Researcher: The target is the bacterial ATP-dependent Clp protease adapter protein ClpS: MSGNNDRREDGSLLTRKRSKTRRPSRFKVLLHNDDFTSMEFVVAVLQQIFHMEGGRATQVMLQVHNTGIGVAGIYPHSIAETKVTQVLSAARRSEHPLQCSMEPE

The starting antibody Fv, numbered sequentially along each chain, is: VH: QVQLVQSGAEVKKPGASVKVSCKASGYTFINHLIHWVRQAPGQGLEWMGRINPKKGHAKYAPRLQDRVTMTRDTSTSTVYMELSSLRSEDTAVYYCARYNLYGLDYWGQGTTVTVSS VL: DVVMTQSPLSLPVTLGQPASISCKSSQSVLEGKYVNFLNWFQQRPGQSPRRLIYEGSKRASGVPDRFSGSGSGTDFTLKISRVEAEDVGVYYCMQDFQEPWTFGQGTRLEIK

Modelled complex:
């Protein structure tokens, strides 16, 4: 919610509360480090599911490796859910334990 | 360039076994599962199973699990599929294929196995 | 096992005309709300299969944009907007939703 506190003088308070417009929430999609998923697989995920070019994908992979967590992208809720599903399914089908989550921006 | 090169054609009698090899190159061998798919003459495709080359663990289609064994040699980047107790119905082209994020992206050239009495 | 049923099994097409192939699965191949584990392969005469479409609608690398996939859940369609001579071959749908992975019977596309 933006910090807009303007009230209408005409007493439409109930309508303003109910009709208050909000921007769609954005969600970070996060990759989590583990000791078993190959760096090659993480780069492939970033390039193909998140559409990163190779240099950026390598940088984010190294961030995941070195700091434990990396942001793969920021999306509206339904797209973020799709990305998480894609990563978890790809990891499972490749027998990698890679974890993926989403959280509000 | 990813390549999967399979062993040559085999002719076998019923009751024998066949072992088909699939040598991988152009990528990190242990990072990708290898699947096996076969195709009988004039027929569709049948999934046979998969192997994890890193761990050496395999999973097989239930219809074949009593007769199929998949192994690998990491020093030569090669997977093997062995099918025992061969029957005429096992006459087919046998393919290995590499799994990536989105499915089977590179396939071997195929190995024809003919089972005849 | 998930049964994959293709139609038609034989598809004669005039060059330059569209082609459409149906694939139906005996159970949903949709994981969650969003990801369909449905693939399309092309097998040209004498060649190994080649991936065309994954996740129901996404084109594999190097595949011309005249190929498109659509559908969700149990009903899927492969379309070729303008058939070329090189498109002759057999087309297979395949589910990779659950093991054992299963293929449709194949659709033979021929130029008439």
């Amino acid at each position: 919610m933006s910090g807009n506190n303007d009230r209408r003088e005409d007493g439409s308070l109930l309508t303003r509360k109910r009709s208050k417009t909000r921007r769609p929430s954005r969600f970070k999609v996060l990759l989590h480090n583990d000791d078993f998923t190959s760096m090659e697989f993480v780069v492939a995920v970033l390039q193909q599911i998140f559409h990163m070019e190779g240099g950026r994908a390598t940088q984010v992979m190294l961030q995941v490796h070195n700091t434990g967590i990396g942001v793969a992208g920021i999306y509206p809720h339904s797209i973020a859910e799709t990305k998480v599903t894609q990563v978890l399914s790809a990891a499972r089908r490749s027998e990698h334990p890679l974890q993926c989550s989403m959280e509000p921006e | 360039q990813v390549q999967l090169v399979q062993s040559g054609a085999e002719v076998k009698k019923p009751g024998a076994s066949v072992k088909v090899s699939c040598k991988a190159s152009g990528y990190t061998f242990i990072n990708h599962l290898i699947h096996w798919v076969r195709q009988a003459p004039g027929q569709g495709l049948e999934w046979m199973g998969r192997i994890n080359p890193k761990k050496g663990h395999a999973k097989y289609a239930p219809r074949l699990q009593d007769r199929v064994t998949m192994t690998r040699d990491t020093s030569t980047s090669t997977v093997y599929m062995e099918l025992s107790s061969l029957r005429s119905e096992d006459t087919a082209v046998y393919y290995c294929a590499r799994y990536n994020l989105y499915g089977l992206d590179y396939w071997g050239q195929g190995t024809t196995v003919t089972v005849s009495s | 096992d998930v049964v994959m049923t293709q139609s038609p099994l034989s598809l004669p097409v005039t060059l330059g005309q569209p082609a459409s192939i149906s694939c139906k699965s005996s159970q949903s191949v949709l994981e969650g709300k969003y990801v369909n584990f449905l693939n399309w392969f092309q097998q040209r005469p004498g060649q190994s299969p080649r991936r065309l479409i994954y996740e129901g609608s996404k084109r594999a690398s190097g595949v011309p944009d005249r190929f498109s996939g659509s559908g969700s859940g149990t009903d899927f369609t492969l379309k070729i907007s303008r058939v070329e001579a090189e498109d002759v071959g057999v087309y297979y749908c395949m589910q990779d939703f659950q093991e054992p992975w299963t293929f449709g019977q194949g659709t033979r596309l021929e130029i008439k």

Modeller: Every structure and effect on binding described here comes from computation rather than experiment.

Researcher: Would heavy-chain Leu33→Asn together with light-chain Phe97→Leu be worth keeping?

Modeller: No, predicted binding declines sharply. Heavy-chain Leu33 in CDR-H1 rests against target Ser94 and Glu95, while light-chain Phe97 in CDR-L3 hydrogen-bonds through its backbone to target Arg93. The candidate cannot be placed reliably on ClpS. Polar asparagine may be a poor substitute for leucine's packing, but either mutation could be responsible. The start remains the working design.

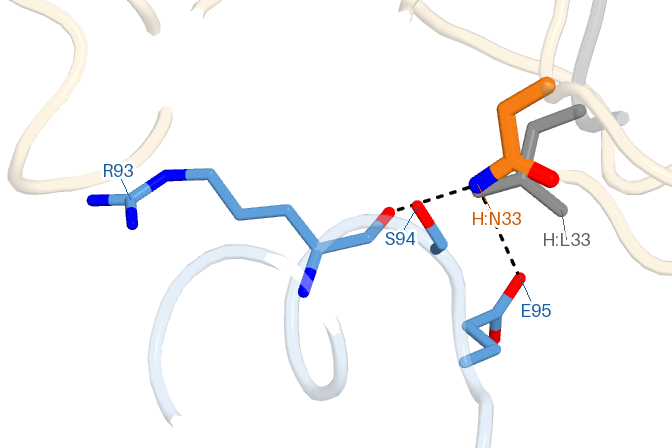
Heavy-chain Leu33→Asn is shown with the old side chain gray, the new one orange, and target Arg93, Ser94 and Glu95 blue. In every panel, a dashed line is a polar contact in that particular model; only those that persist from model to model count as bonds in the text.

Researcher: Does pairing heavy-chain Asn52→Gln with heavy-chain Leu101→Met do anything to binding?

Modeller: Yes, it is predicted to weaken it greatly, so both are dropped. Asn52 in CDR-H2 hydrogen-bonds to target Glu95, and Leu101 in CDR-H3 nestles among target Phe41, Val45, Gln48, Ile49 and Ala90. Both replacements keep similar chemistry but reach farther, which may spoil the fit. No dependable complex emerges to show which matters.

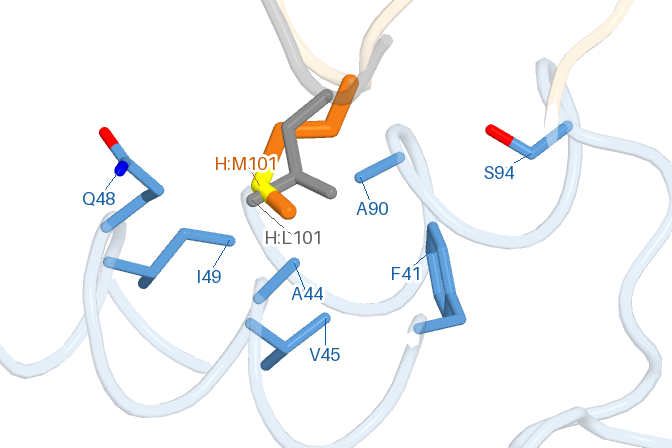
Heavy-chain Leu101→Met is shown among target Phe41, Val45, Gln48, Ile49 and Ala90.

Researcher: In which direction does heavy-chain Tyr102→Phe shift affinity?

Modeller: Upward, by prediction, and this becomes the working design. The CDR-H3 tyrosine lies against target Gln48 and Ile49 and hydrogen-bonds to their backbone. Phenylalanine keeps the packing without those bonds. Perhaps the hydroxyl's bonds do not repay the cost of taking it out of water here.

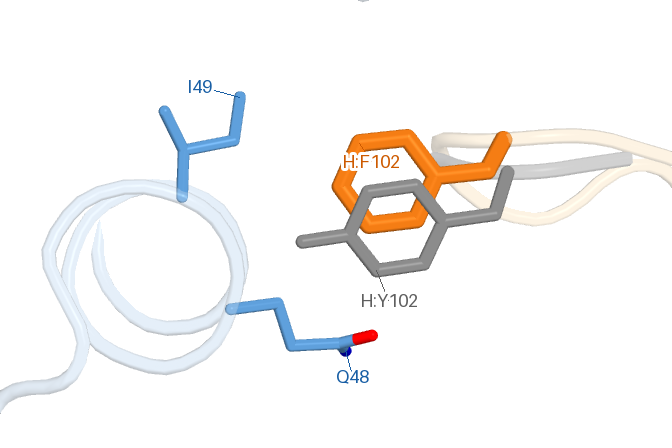
Heavy-chain Tyr102→Phe appears beside target Gln48 and Ile49.

Researcher: What's the binding verdict on heavy-chain Asn100→Asp?

Modeller: Indifferent: no real change is predicted, and the working design stands. This CDR-H3 asparagine only grazes target Gln48, and aspartate grazes target Gln48 and Ser94. The added charge finds no evident partner.

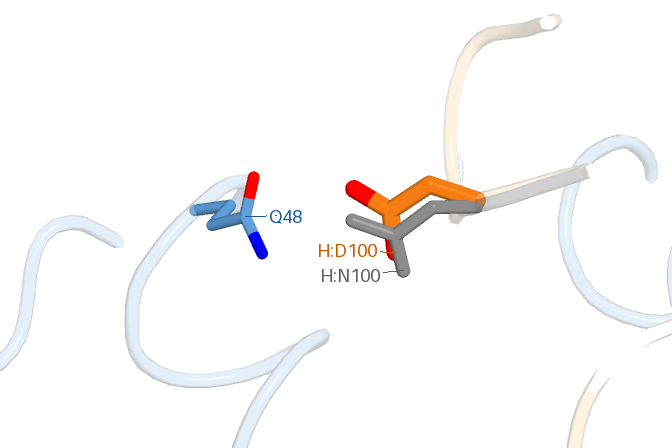
Heavy-chain Asn100→Asp appears near target Gln48.

Researcher: Rate heavy-chain Phe102→Ala as positive, negative or null for affinity.

Modeller: Negative, by prediction, so phenylalanine stays. Alanine makes no lasting contact where the ring meets target Gln48 and Ile49, presumably because a methyl group cannot reach that far. Light-chain Tyr34 also loses contact with target Ser78.

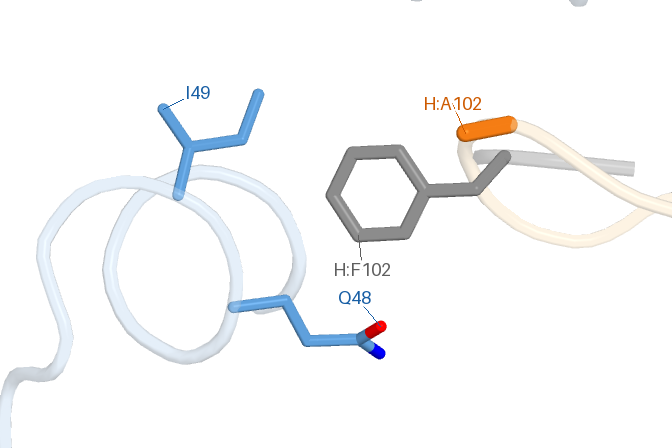
Heavy-chain Phe102→Ala is drawn with target Gln48 and Ile49.

Researcher: If light-chain Val35→Tyr were adopted, would it be worth keeping?

Modeller: No, modelled binding declines. Valine in CDR-L1 sits against target Thr85, whereas tyrosine meets target Gln86 instead. Heavy-chain Asn31 gains contact with target Ser38, but light-chain Tyr34 loses target Ser78. The larger ring may nudge the antibody into a less favorable seat.

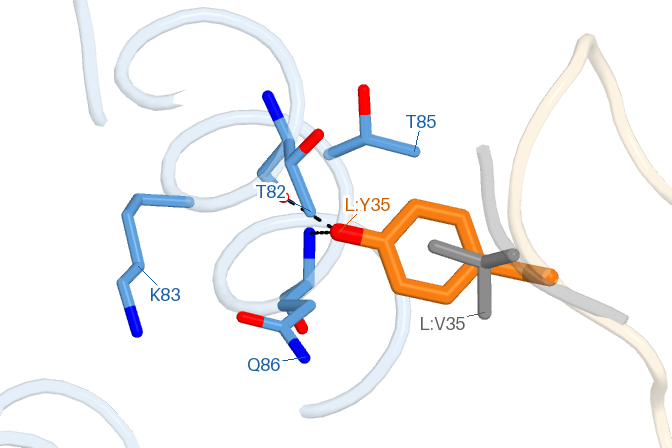
Light-chain Val35→Tyr is shown with target Thr82, Lys83, Thr85 and Gln86.

Researcher: Does heavy-chain Leu33→Tyr affect binding at all?

Modeller: Yes, it weakens predicted binding severely, and leucine is retained. In place of leucine's fit against target Ser94 and Glu95, there is no trustworthy bound arrangement. A plausible reading is that this spot lacks room for an aromatic ring.

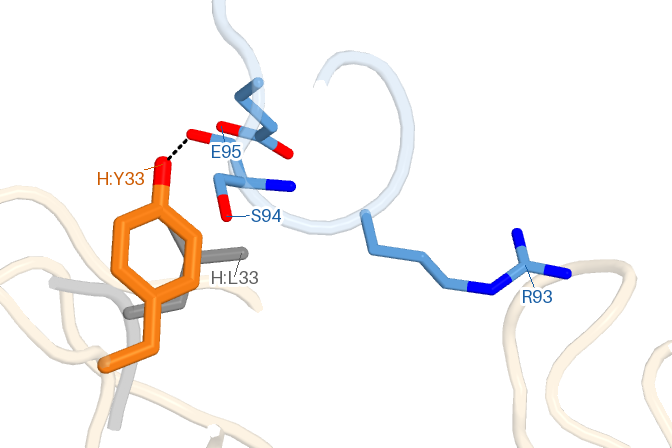
Heavy-chain Leu33→Tyr appears beside target Arg93, Ser94 and Glu95.

Researcher: Predict which way light-chain Gly32→Asn moves affinity.

Modeller: Upward; affinity is expected to rise, and the mutation joins the working design. Glycine in CDR-L1 has no consistent contact with ClpS, while asparagine reaches target Thr85. A small polar side chain seems well suited to covering this polar stretch of helix.

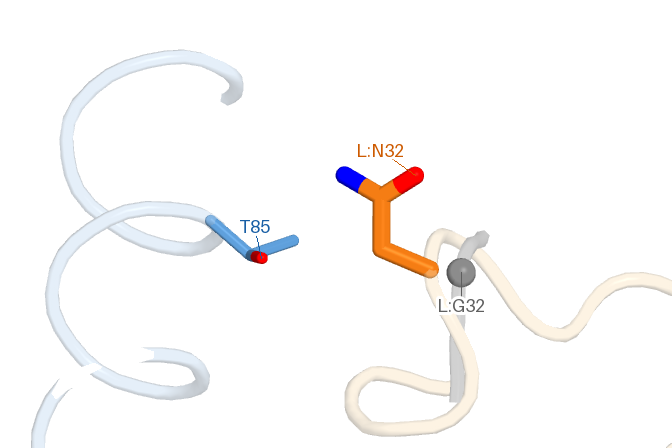
Light-chain Gly32→Asn is drawn with target Thr85.

Researcher: What's the verdict on light-chain Glu31→Leu?

Modeller: Unfavorable: much weaker predicted binding, so glutamate stays. From CDR-L1 it touches target Thr85, hydrogen-bonds to target Ser89 and forms a salt bridge with target Arg92. Leucine can supply neither polar interaction, which probably explains why the candidate has no reliable placement.

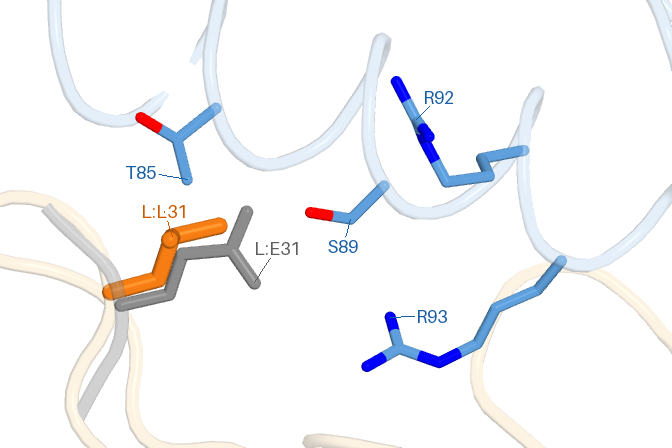
Light-chain Glu31→Leu is shown with target Thr85, Ser89, Arg92 and Arg93.

Researcher: Is light-chain Asp96→Leu positive, negative or null for affinity?

Modeller: Strongly negative in the prediction, and it is set aside. Asp96 in CDR-L3 hydrogen-bonds through its backbone to target Arg93, while leucine yields no credible complex. Leucine has the same backbone, so that bond alone does not explain the loss. Negative charge near the arginine may matter too.

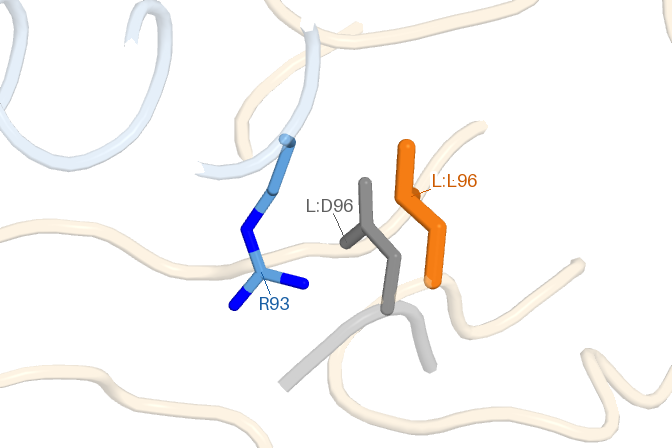
Light-chain Asp96→Leu appears beside target Arg93.

Researcher: Would light-chain Phe97→Trp be worth adopting?

Modeller: Not especially; computed binding barely changes, so phenylalanine remains. In the working design it only brushes target Arg93, and tryptophan makes a backbone hydrogen bond to that residue. The larger ring itself appears to add little.

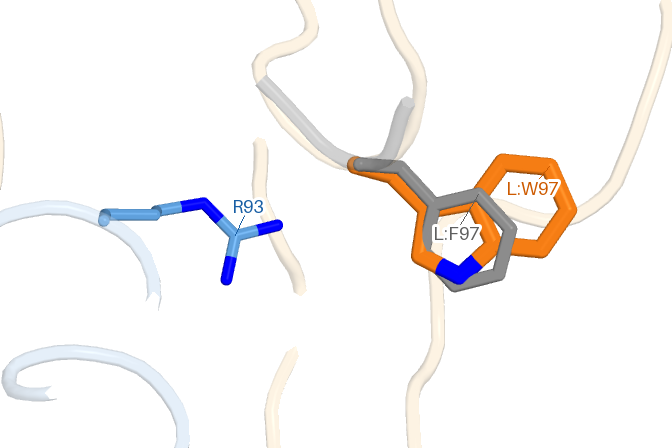
Light-chain Phe97→Trp is drawn with target Arg93.

Researcher: Does heavy-chain Tyr99→Leu do anything to binding?

Modeller: Yes, it strengthens predicted binding and is carried forward. Both side chains lie against target Arg93 from CDR-H3, but their neighbors change. Light-chain Asp96 trades its backbone hydrogen bond to that arginine for a salt bridge, and heavy-chain Leu101 gains contact with target Ile49. Hydrogen bonds disappear between light-chain Glu31 and target Ser89, and between light-chain Tyr34 and target Glu81. The smaller leucine may give the arginine room for a charge pairing that outweighs those losses.

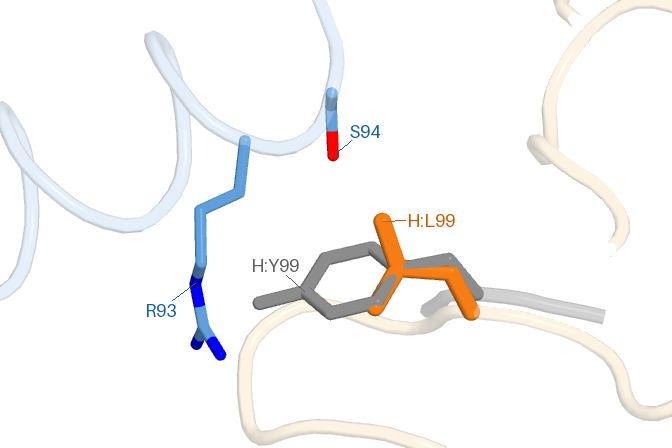
Heavy-chain Tyr99→Leu is shown with target Arg93 and Ser94.

Researcher: Which way does affinity go with heavy-chain Leu101→Gln plus light-chain Glu55→Arg?

Modeller: Steeply downward, by prediction, and neither is kept. Heavy-chain Leu101 covers the largely nonpolar patch around target Phe41, Val45 and Ile49, while light-chain Glu55 in CDR-L2 touches and hydrogen-bonds to target Gln86. The candidate finds no convincing bound position. Burying a polar amide could be costly, as could substituting a longer, oppositely charged residue, but the effects cannot be separated.

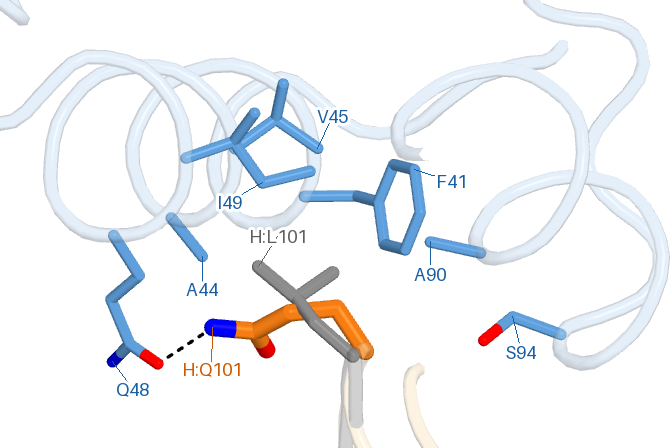
Heavy-chain Leu101→Gln appears among target Phe41, Ala44, Val45, Gln48, Ile49 and Ala90.

Researcher: What's the binding verdict on heavy-chain Asn100→Asp combined with light-chain Phe37→Leu?

Modeller: Favorable: stronger predicted binding, and both enter the working design. Heavy-chain position 100 shifts its faint contact from target Gln48 to Ser94. Light-chain Phe37 in CDR-L1 meets target Ser89 and Arg93, whereas leucine keeps only the serine. Light-chain Trp101 now leans on target Arg93, heavy-chain Arg50 settles against target Glu95, and light-chain Asn32 hydrogen-bonds to target Thr85. Removing the ring may let these neighbors close in. The aspartate alone is neutral in an earlier working design, but the leucine is never tested alone, so the gain belongs to the pair.

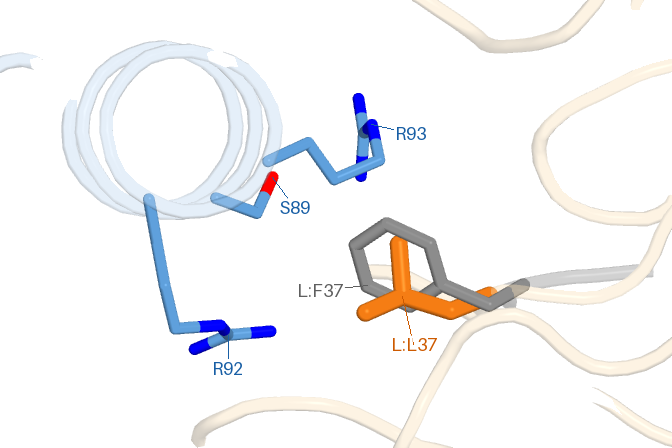
Light-chain Phe37→Leu is drawn with target Ser89, Arg92 and Arg93.

Researcher: How does light-chain Lys58→His rate for affinity?

Modeller: Null, as modelled, so lysine stays. Either residue in CDR-L2 only skims target Gln86. Light-chain Val35 gains packing against that glutamine while light-chain Glu55 loses it, which may be an even trade.

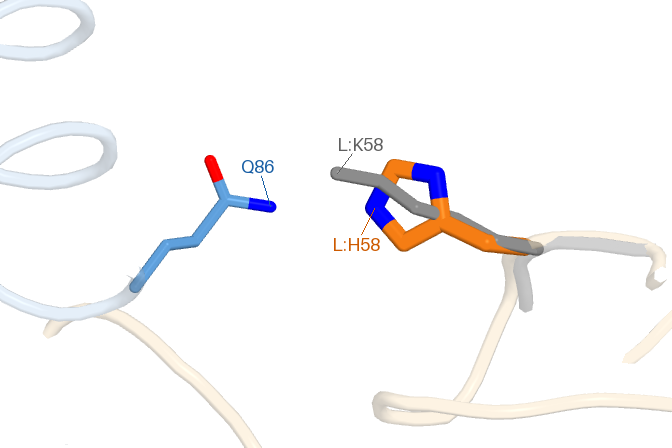
Light-chain Lys58→His appears near target Gln86.

Researcher: Would heavy-chain Arg50→Gln with light-chain Asn32→Arg be worth keeping?

Modeller: Not especially; expected binding hardly moves, and the working design is unchanged. In CDR-H2, glutamine replaces arginine's packing and salt bridge to target Glu95 with a hydrogen bond. The new light-chain arginine preserves asparagine's packing and hydrogen bond with target Thr85, reaches target Leu88 and forms a salt bridge with target Glu81. A loss on one chain may offset a gain on the other.

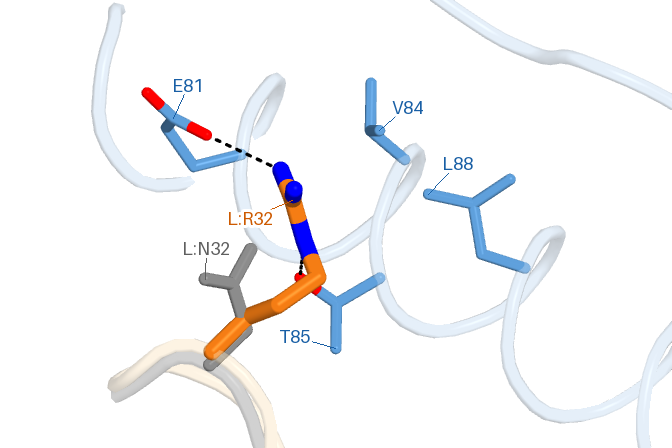
Light-chain Asn32→Arg is shown with target Glu81, Val84, Thr85 and Leu88.

Researcher: Does heavy-chain Phe102→Tyr together with light-chain Tyr34→Val change binding?

Modeller: Not really; the pair is predicted to be neutral and is not adopted. Where heavy-chain Phe102 rests on target Gln48 and Ile49, tyrosine hydrogen-bonds to the glutamine's backbone and contacts the isoleucine. In CDR-L1, valine keeps target Glu81 and Thr82 but exchanges Ser78 for Thr85. Given the earlier preference for phenylalanine, valine might be compensating, though its effect is not isolated.

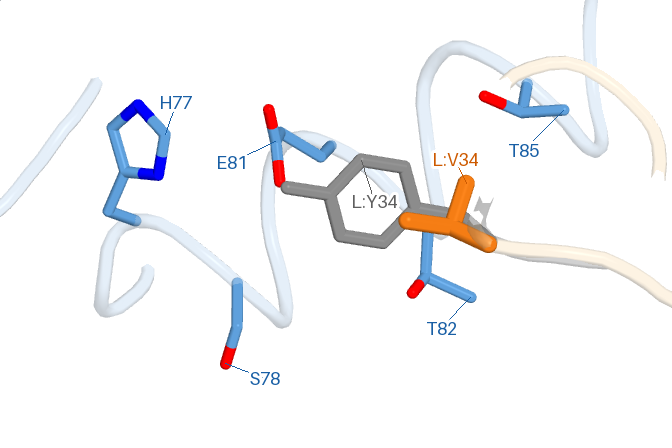
Light-chain Tyr34→Val is drawn with target Ser78, Glu81, Thr82 and Thr85.

Researcher: Which candidate is best overall?

Modeller: The one carrying heavy-chain Tyr99→Leu, Asn100→Asp and Tyr102→Phe, with light-chain Gly32→Asn and Phe37→Leu. Its interface is confidently modelled, and its predicted binding is far better than the start's. Its sequence is: VH: QVQLVQSGAEVKKPGASVKVSCKASGYTFINHLIHWVRQAPGQGLEWMGRINPKKGHAKYAPRLQDRVTMTRDTSTSTVYMELSSLRSEDTAVYYCARLDLFGLDYWGQGTTVTVSS VL: DVVMTQSPLSLPVTLGQPASISCKSSQSVLENKYVNLLNWFQQRPGQSPRRLIYEGSKRASGVPDRFSGSGSGTDFTLKISRVEAEDVGVYYCMQDFQEPWTFGQGTRLEIK

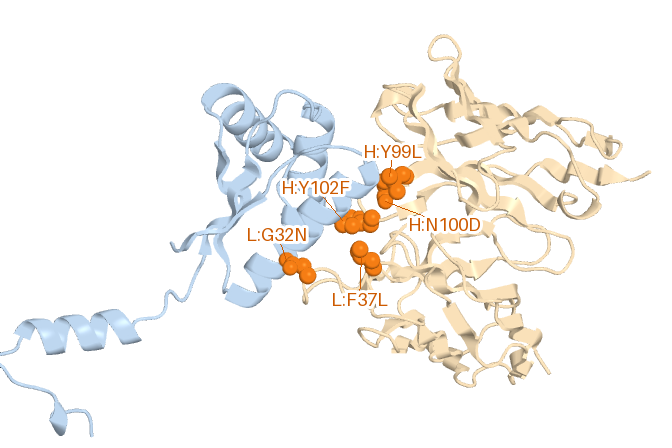
The whole complex shows the target in pale blue and the binder in pale orange, with side chains that differ from the start as orange spheres.

Researcher: What does ClpS want from a binder?

Modeller: The predictions favor nonpolar side chains on the target helix spanning Phe41 to Ile49, with leucine at heavy-chain 101 and an aromatic ring at heavy-chain 102. They also favor acidic light-chain residues at 31 and 96, facing target Arg92 and Arg93. Around Arg93, leucine does better than tyrosine at heavy-chain 99, and light-chain Leu37 does well alongside heavy-chain Asp100, with light-chain Trp101 against the arginine.

Target Glu95 is met by heavy-chain Leu33, Arg50 and Asn52, which supply packing, positive charge and a hydrogen bond. Target Thr85 suits the compact light-chain Asn32 and Val35, while light-chain Glu55 hydrogen-bonds to target Gln86.

The predictions argue against tyrosine at heavy-chain 33 or light-chain 35, alanine at heavy-chain 102, and leucine in place of either arginine-facing acid. Replacing heavy-chain Asn52 or Leu101, or light-chain Glu55, also looks risky, though that evidence comes only from paired mutations.